A minibinder against the DNA/RNA-binding protein Alba

The binder covers a largely helical surface of the DNA/RNA-binding protein Alba, where methionines, leucines, a valine and a phenylalanine form a nonpolar patch with a charged rim.

The target sequence is: MAEKETKQTLPRGVILVGKKPVMSYAMVALMQLRELGEITIKARGKAISVAVDVAQILAKRFLSGEVEIKDITIGTQTVGDPPRNVSTIEIKLAMKK

The starting binder, 93 residues long, is: PSEKELFRATLRLYRRRLKILLEVFNKRLPGKRHRYKAYLARVMEKAGKSASASEVIEFIRRLEEEEKDEDMREFLEMLRVLFENIREEVANQ

Predicted complex (target, then binder):
């Protein structure tokens, strides 16, 4: 039963996109963005397209006119054994003042 | 604790999220506020009579199938996603 605490080590306001449906991440991102005023959506590899979708859903659908995409950073992370390079993205969103 | 008890406890923790979701949709389309509120009331009535998030999810899916208005379907989808998150949280207990 141990996996109930699925790694709650992420700082608040950081959403790591994995394999769940896009709207599941959009819901979490919406709640944290409204609570905190800003968030960072992180993803790597195949999840990058989902992270972009989440950002666009917030900026264009749910919070249209109220949210700004502040920064987009791309990079590379070495993962696995044997090690492999995987593309990464970080998207910062903030509520407009 | 039983699945019903875990569902009820978890749902209680999600009431603020439900309020935020309603506020978001009310702000975007104020002319439809009575419809969003009505759907939320129907979903919460069902949740109060349900032993699990799955029962509520199935109920919401049926509402989505019948609803033609794109804005209402979007709200119902987000309500369903919220209960899917509740189900996952209960399953991880």
């Amino acid at each position: 039963m141990a996996e109930k605490e699925t790694k709650q080590t992420l700082p608040r306001g950081v959403i790591l996109v994995g394999k769940k449906p896009v709207m599941s991440y959009a819901m979490v991102a919406l709640m944290q963005l409204r609570e905190l005023g800003e968030i960072t959506i992180k993803a790597r590899g195949k999840a990058i397209s989902v992270a972009v979708d989440v950002a666009q859903i917030l900026a264009k659908r749910f919070l249209s006119g109220e949210v700004e995409i502040k920064d987009i950073t791309i990079g590379t992370q070495t993962v696995g054994d044997p090690p492999r390079n995987v593309s990464t993205i970080e998207i910062k969103l903030a509520m407009k003042k | 604790p039983s699945e019903k008890e875990l569902f009820r406890a978890t749902l209680r923790l999600y009431r603020r999220r439900l309020k935020i979701l309603l506020e978001v949709f009310n702000k975007r389309l104020p002319g439809k506020r009575h419809r969003y509120k009505a759907y939320l009331a129907r979903v919460m009535e069902k949740a109060g009579k349900s032993a699990s998030a799955s029962e509520v999810i199935e109920f919401i899916r049926r509402l989505e199938e019948e609803e033609k208005d794109e804005d209402m379907r979007e709200f119902l989808e987000m309500l369903r996603v919220l209960f899917e998150n509740i189900r996952e949280e209960v399953a991880n207990q």

The binder's first helix lies against target Met27, Leu30, Met31, Phe62 and Leu63 and forms salt bridges to Arg34 and Glu66. Its fourth helix covers target Met23, Met27 and Phe62 and pairs with Lys20 and Arg61. All structures, and the effect of every change, are inferred from computation rather than measured. Each candidate is made from the current lead, the best design so far.

With Arg17→Ala, Val24→Gln, Met78→Gln and Gln93→Asp, the binder is predicted to hold the target far less firmly. No reliable bound arrangement emerges. Beforehand, binder Arg17 rests on target Met31, Val24 and Met78 both meet target Phe62, and Gln93 has no steady partner. Putting polar amides on a nonpolar patch is a plausible cause, although the changes cannot be separated.

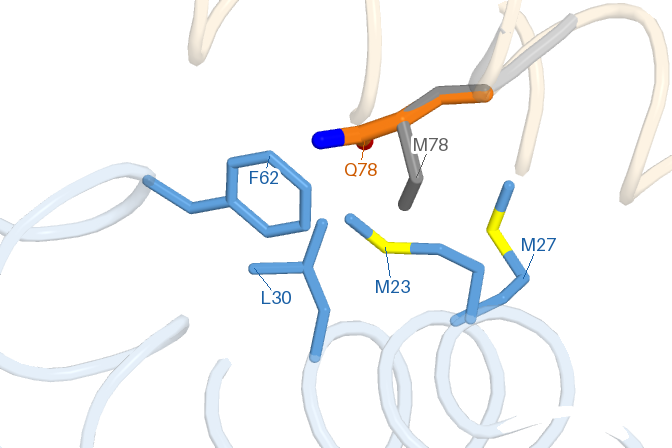
Met78→Gln is laid onto the earlier pose near target Met23, Met27, Leu30 and Phe62, with the old side chain gray, the new one orange and target residues blue. Here and below, any dashes link polar atoms that lie close in one sampled model; a bond that most other predictions lack is treated as absent in the text.

The binder is altered by Val24→Gln and Glu88→Gln. Its predicted grip is thereby greatly loosened. Binder Val24 nestles among target Leu30, Arg34, Phe62 and Leu63, whereas glutamine packs only against Leu30 and hydrogen-bonds to Arg34 and the Phe62 backbone. Binder position 88 loses its salt bridge to target Lys20. The new hydrogen bonds apparently do not repay the lost packing and charge pairing.

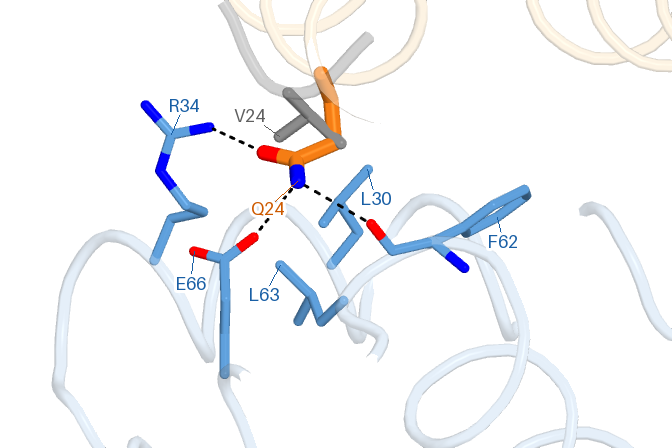
Val24→Gln is shown among target Leu30, Arg34, Phe62, Leu63 and Glu66.

Leu21→Phe with Leu82→Trp is expected to make a much looser binder than the current lead. Both leucines touch target Met27, as do both aromatic replacements. Binder Met78 gains target Met23, while Glu74 leaves target Phe62. The rings may be too bulky for the space around Met27, but the contacts alone do not explain so large a loss.

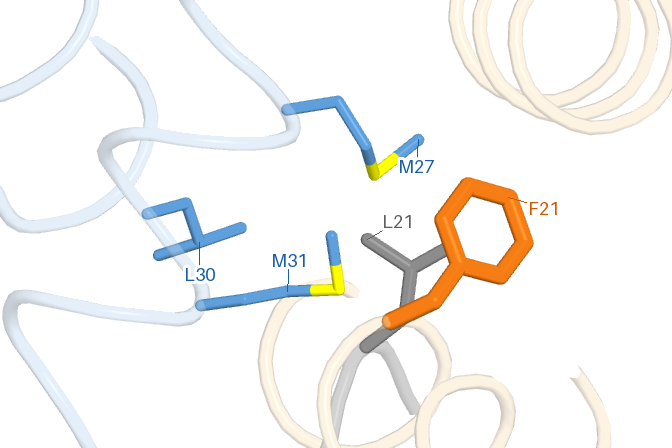
Leu21→Phe is shown beside target Met27, Leu30 and Met31.

A candidate with Arg17→Lys and Glu74→Ile is built from the current lead. It is modelled as neither appreciably stronger nor weaker, and is set aside. Lysine lies on target Met31 as arginine does. Isoleucine gives up target Phe62 and trades the salt bridge to target Arg61 for packing. Binder Glu70 now pairs with that arginine, which may compensate.

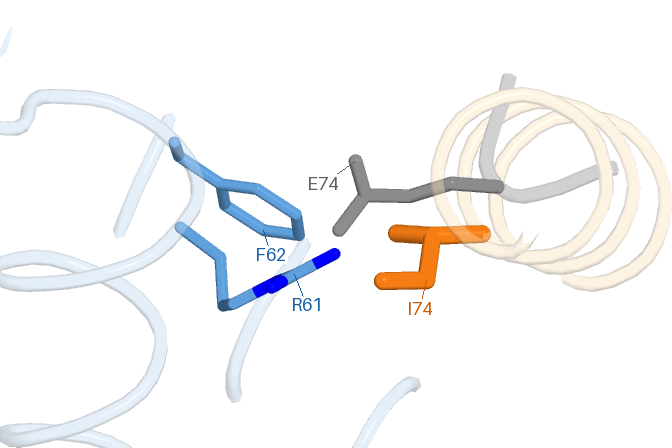
Glu74→Ile is shown with target Arg61 and Phe62.

Applied to this binder, Phe25→Asp and Val81→Ala are predicted to be highly detrimental to binding. The complex can no longer be modelled with confidence. Binder Phe25 ordinarily meets target Phe62, and Val81 covers target Met23 and Met27. A carboxylate is costly to bury and alanine fills less space than valine, so either change could be responsible.

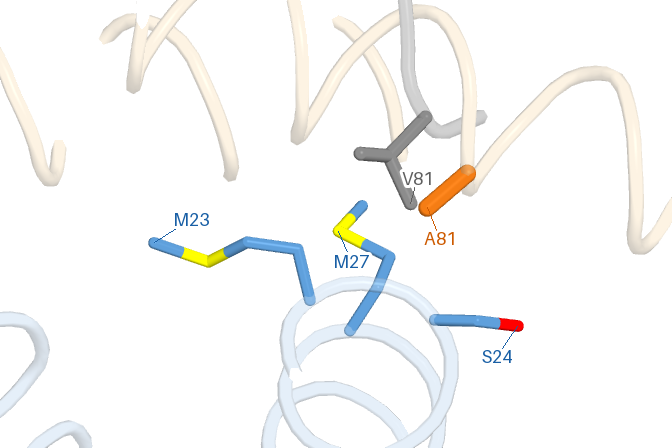
Val81→Ala is shown near target Met23, Ser24 and Met27.

With Arg17→Lys and Gly48→Ala, the binder is computed to hold the target about as firmly, and the starting design remains the current lead. Lysine again preserves the contact with target Met31, suggesting that the hydrocarbon stem it shares with arginine is sufficient. Binder position 48, in the second helix, has no lasting target contact in either form.

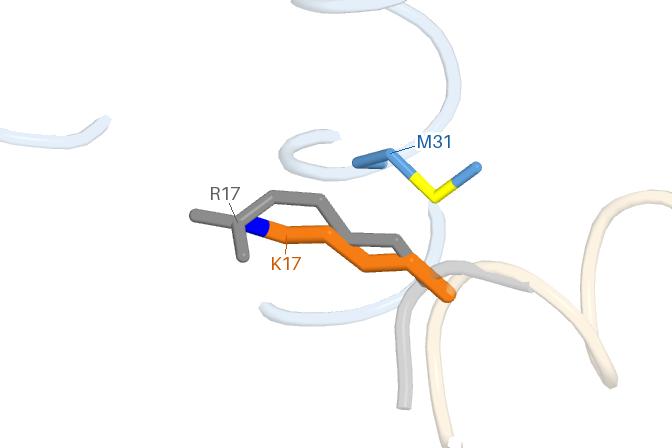
Arg17→Lys is shown beside target Met31.

The binder is altered by Phe25→Leu and Asn85→Met. Its predicted grip is thereby tightened, and both changes are carried forward. Binder position 85 exchanges a hydrogen bond to target Ser24 for nonpolar contact with Val28. Binder Leu25 falls short of target Phe62, which the phenylalanine reaches, while binder Arg17 gains a salt bridge to target Glu35. Wider coverage of the patch by methionine may outweigh the lost ring contact, but neither change is tested alone.

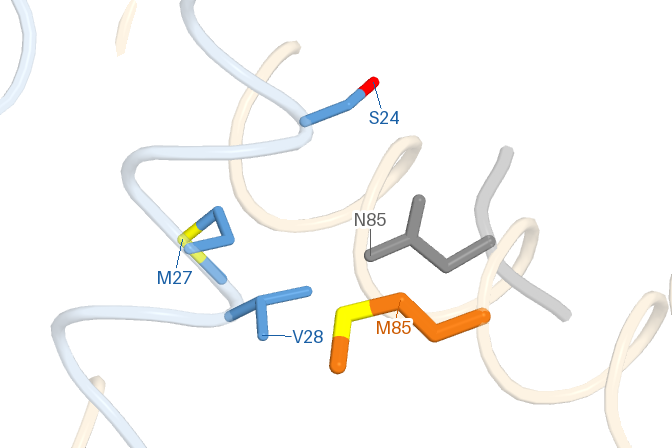
Asn85→Met is shown with target Ser24, Met27 and Val28.

Leu25→Phe with Arg28→Tyr is expected to leave binding about level with the current lead, which stays in place. The restored ring meets target Phe62 again. Tyrosine, like arginine, hydrogen-bonds to target Arg61 and lies against it and Phe62, but avoids bringing two positive charges together. Losing the bridge from binder Arg17 to target Glu35 may offset these gains.

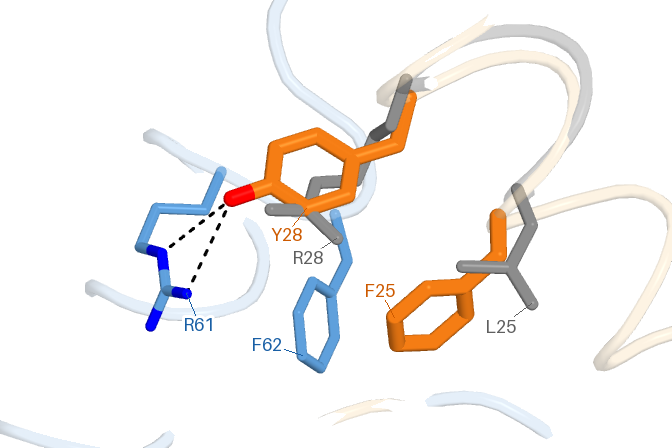
Arg28→Tyr and Leu25→Phe are shown with target Arg61 and Phe62.

A candidate with Arg28→Gln and Glu77→Tyr is built from the current lead. It is predicted to be much the weaker binder. Glutamine keeps the hydrogen bond to the backbone of target Arg61 but loses Phe62, while either residue at binder position 77 touches target Met23. Contacts with target Glu35 and Val28 also disappear. Removing the positive charge at position 28 seems insufficient when packing is lost too.

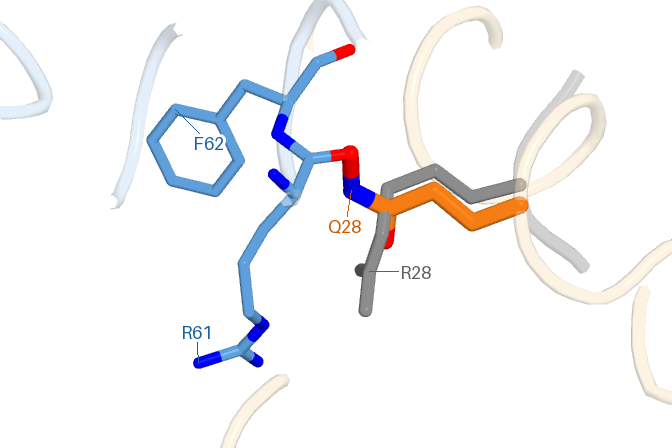
Arg28→Gln is shown beside target Arg61 and Phe62.

Applied together, Arg17→Ile, Leu21→Phe, Lys27→Tyr and Glu88→Leu are predicted to harm binding severely. The binder finds no dependable placement. In the current lead, its Arg17, Lys27 and Glu88 pair with target Glu35, Glu66 and Lys20, respectively, and Leu21 only grazes the patch. Uncharged replacements cannot form those salt bridges, which may help orient the helices, and the ring at position 21 may add to the cost.

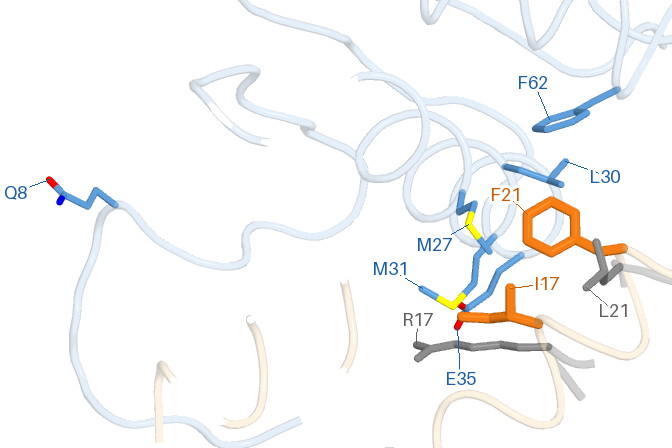
Arg17→Ile and Leu21→Phe are shown with target residues including Met27, Met31 and Glu35.

With Leu21→Met and Met78→Gly, the binder is expected to hold the target far less firmly. Its position on Alba becomes uncertain. Binder Met78 spans target Met23, Met27 and Phe62, whereas Leu21 makes only glancing contact. Glycine removes a central side chain and tends to destabilize helices, making it a natural suspect, though not an isolated one.

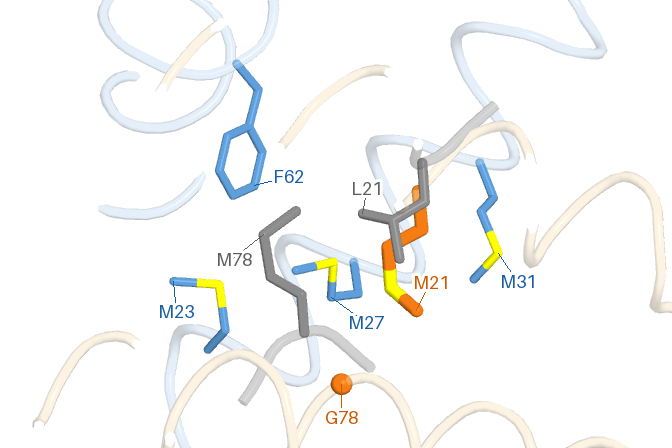
Met78→Gly and Leu21→Met are shown near target Met23, Met27, Met31 and Phe62.

The binder is altered by Arg28→Tyr and Met78→Leu. Its modelled grip is thereby sharply loosened. Tyrosine again engages target Arg61 and Phe62. Leucine retains target Met27 and Phe62 but loses Met23, which binder Glu74 now touches. Since Tyr28 is tolerated alongside Phe25 and Met78, the shorter, branched Leu78 may fit poorly in this setting, where binder position 25 is also leucine.

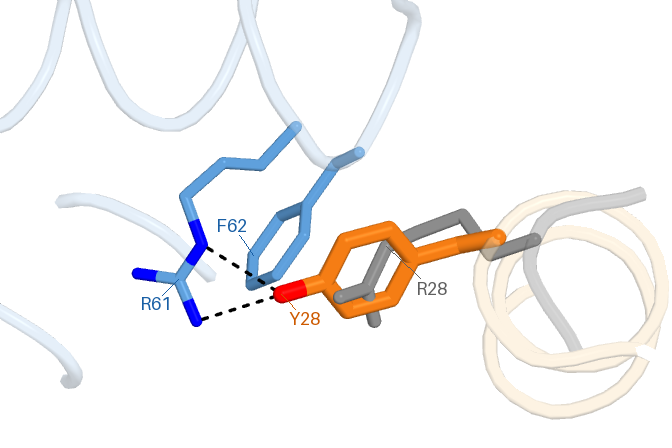
Arg28→Tyr is shown with target Arg61 and Phe62.

Leu18→Phe, Leu25→Phe, Arg28→Tyr and Met78→Leu are expected to make a tighter binder than the current lead, and all are carried forward. Binder Phe25 and Tyr28 both meet target Phe62, and Leu78 now reaches target Met23 as well as Met27 and Phe62. Only the two phenylalanines distinguish this candidate from the preceding one, so one or both account for the reversal. Binder position 18 has no steady target contact before or after, and may act through packing within the binder. The worth of a change can depend on its neighbours.

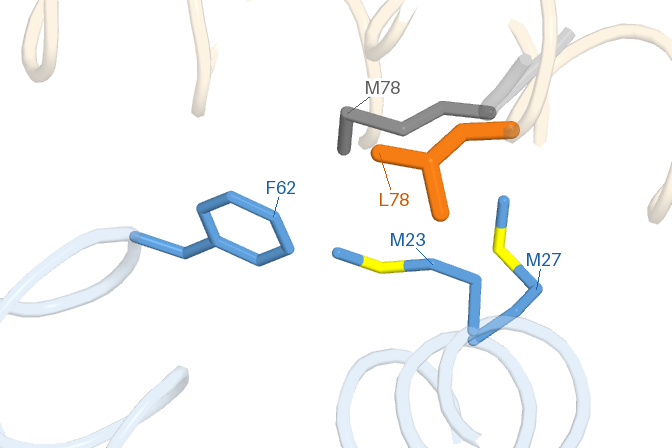
Met78→Leu is shown among target Met23, Met27 and Phe62.

A candidate with Ala9→Glu and Met72→Leu is built from the current lead. It is computed to be a far weaker binder. Neither position, in the first and fourth helices respectively, touches Alba consistently in either form. Yet binder Tyr28 shifts from target Arg61 toward Leu63 and Glu66, and binder Val24 loses target Leu63, which suggests an indirect disturbance.

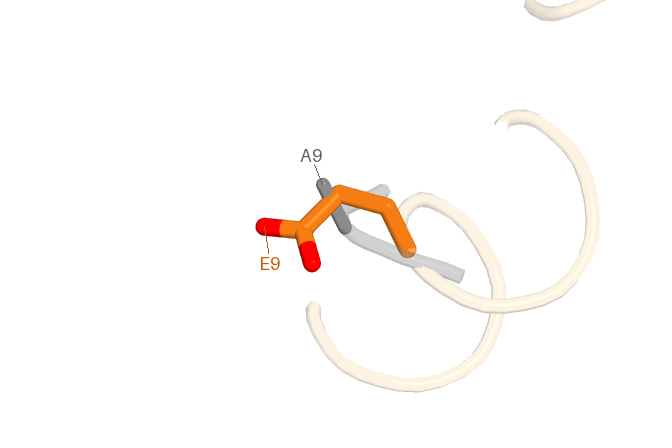
Ala9→Glu is shown, with no target residue close enough to draw.

Applied to the current lead, Leu21→Met and Lys32→Thr are predicted to be strongly detrimental to binding. Methionine touches target Met27 just as leucine does, and binder position 32, in a loop, has no steady target partner either way. The contacts leave this result unexplained.

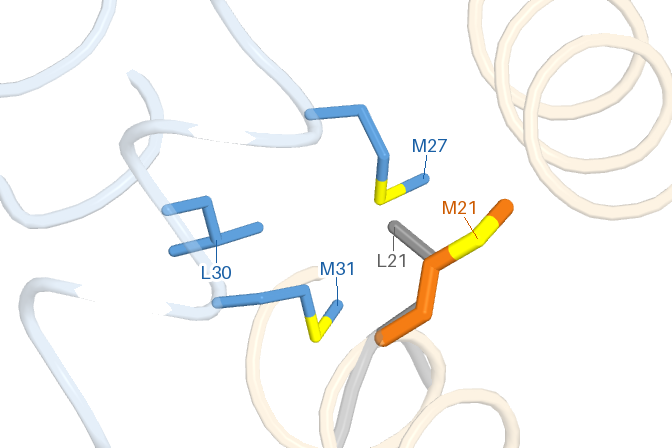
Leu21→Met is shown beside target Met27, Leu30 and Met31.

With Phe25→Ile and Glu74→Ala, the binder is modelled as holding the target much less firmly. Isoleucine loses the contact with target Phe62. Alanine touches target Arg61 but gives up the salt bridge to it, along with Met23 and Phe62. Binder Val24 also slips off target Leu30 and Phe62, so the loss plausibly reflects a general uncovering of that ring.

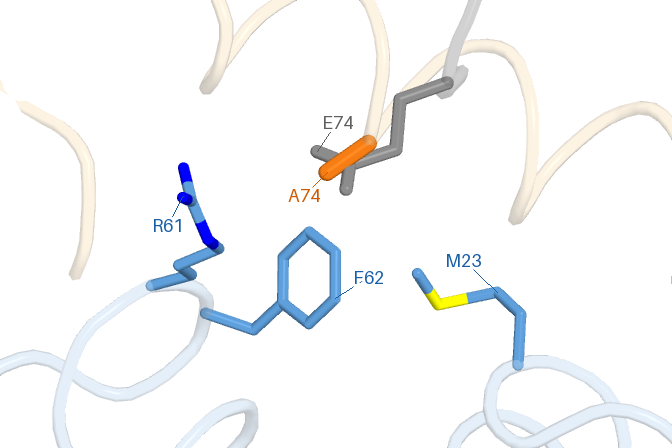
Glu74→Ala is shown with target Met23, Arg61 and Phe62.

The binder is altered by Tyr36→Gln and Met72→Leu. Its predicted grip is thereby tightened, and both changes are kept. Neither binder position 36, in the second helix, nor position 72 has a stable target contact before or after, so the interface offers no explanation. Because Met72→Leu fares badly alongside Ala9→Glu, the accompanying change appears to matter.

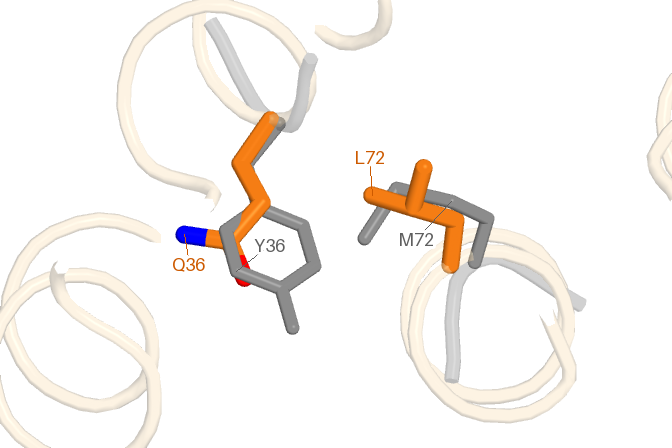
Tyr36→Gln and Met72→Leu are shown, with no target residue near enough to draw.

Ile20→Glu, Leu21→Trp, Glu74→Trp and Val81→Ile are expected to make a far looser binder than the current lead. The binder docks differently. Its position 20 moves from target Met31 and Arg34 to a salt bridge with Arg61, and position 81 from target Met23, Ser24 and Met27 to Leu30, Met31 and Arg34. Binder Trp21 finds target Leu30 and Phe62, and Trp74 finds target Ser24. The added bulk and altered charges probably do not fit the earlier arrangement.

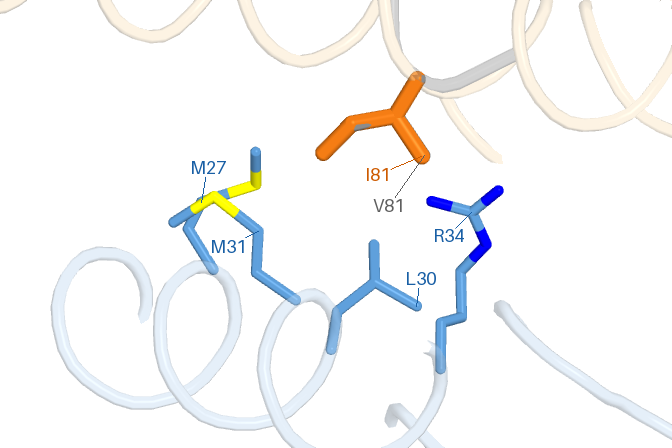
Val81→Ile is shown near target Met27, Leu30, Met31 and Arg34, with the old binder laid onto the new pose.

A candidate with Arg17→Met and Glu74→Trp is built from the current lead. It is predicted to bind much more weakly, and no convincing complex forms. Methionine could in principle replace arginine against target Met31, but tryptophan cannot form the salt bridge to target Arg61 and may crowd Met23 and Phe62. Since an earlier design tolerates isoleucine at binder position 74, bulk is a likelier cause than lost charge alone.

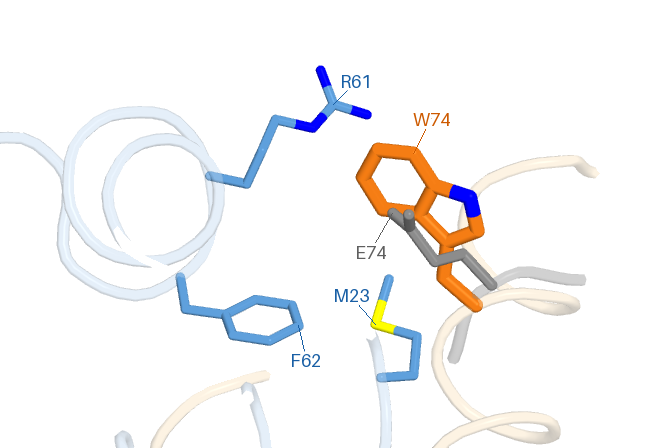
Glu74→Trp is shown near target Met23, Arg61 and Phe62.

The best design overall carries Leu18→Phe, Arg28→Tyr, Tyr36→Gln, Met72→Leu, Met78→Leu and Asn85→Met, with Phe25 restored. Its interface is modelled with confidence, and it is predicted to bind far better than the starting design.

Its sequence is: PSEKELFRATLRLYRRRFKILLEVFNKYLPGKRHRQKAYLARVMEKAGKSASASEVIEFIRRLEEEEKDEDLREFLELLRVLFEMIREEVANQ

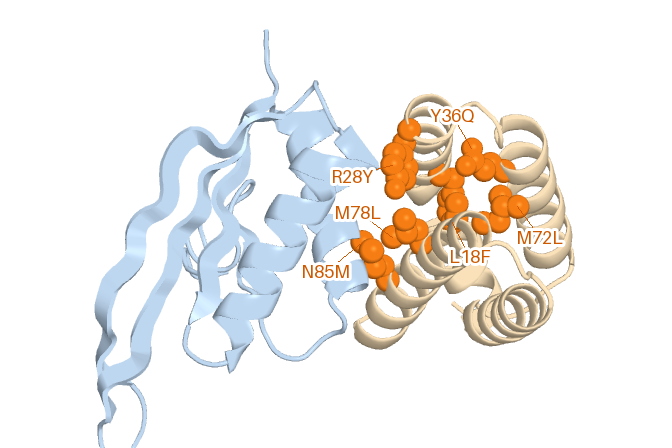
The whole final complex shows the target in pale blue and the binder in pale orange, with side chains that differ from the start as orange spheres.

The predictions favor a binder that covers Alba's nonpolar patch with moderately sized hydrophobic side chains. Binder Leu21, Leu78, Val81 and Leu82 surround target Met27, Met85 extends the cover to target Val28, and Ile20 and Val24 meet target Met31 and Leu30, respectively. Around target Phe62, they favor binder Phe25, Tyr28 and Leu78 as a set, accompanied by Phe18 within the binder. At the rim, the favored design pairs binder Glu23, Lys27, Glu74 and Glu88 with target Arg34, Glu66, Arg61 and Lys20, while position 17 accepts arginine or lysine.

The predictions disfavor combinations that put polar residues at binder positions 24, 25 or 78, strip down the side chains at 78 or 81, introduce large rings at 21, 74 or 82, or remove several salt bridges together. These preferences all come from grouped changes, and positions outside the interface can shift predicted binding in either direction.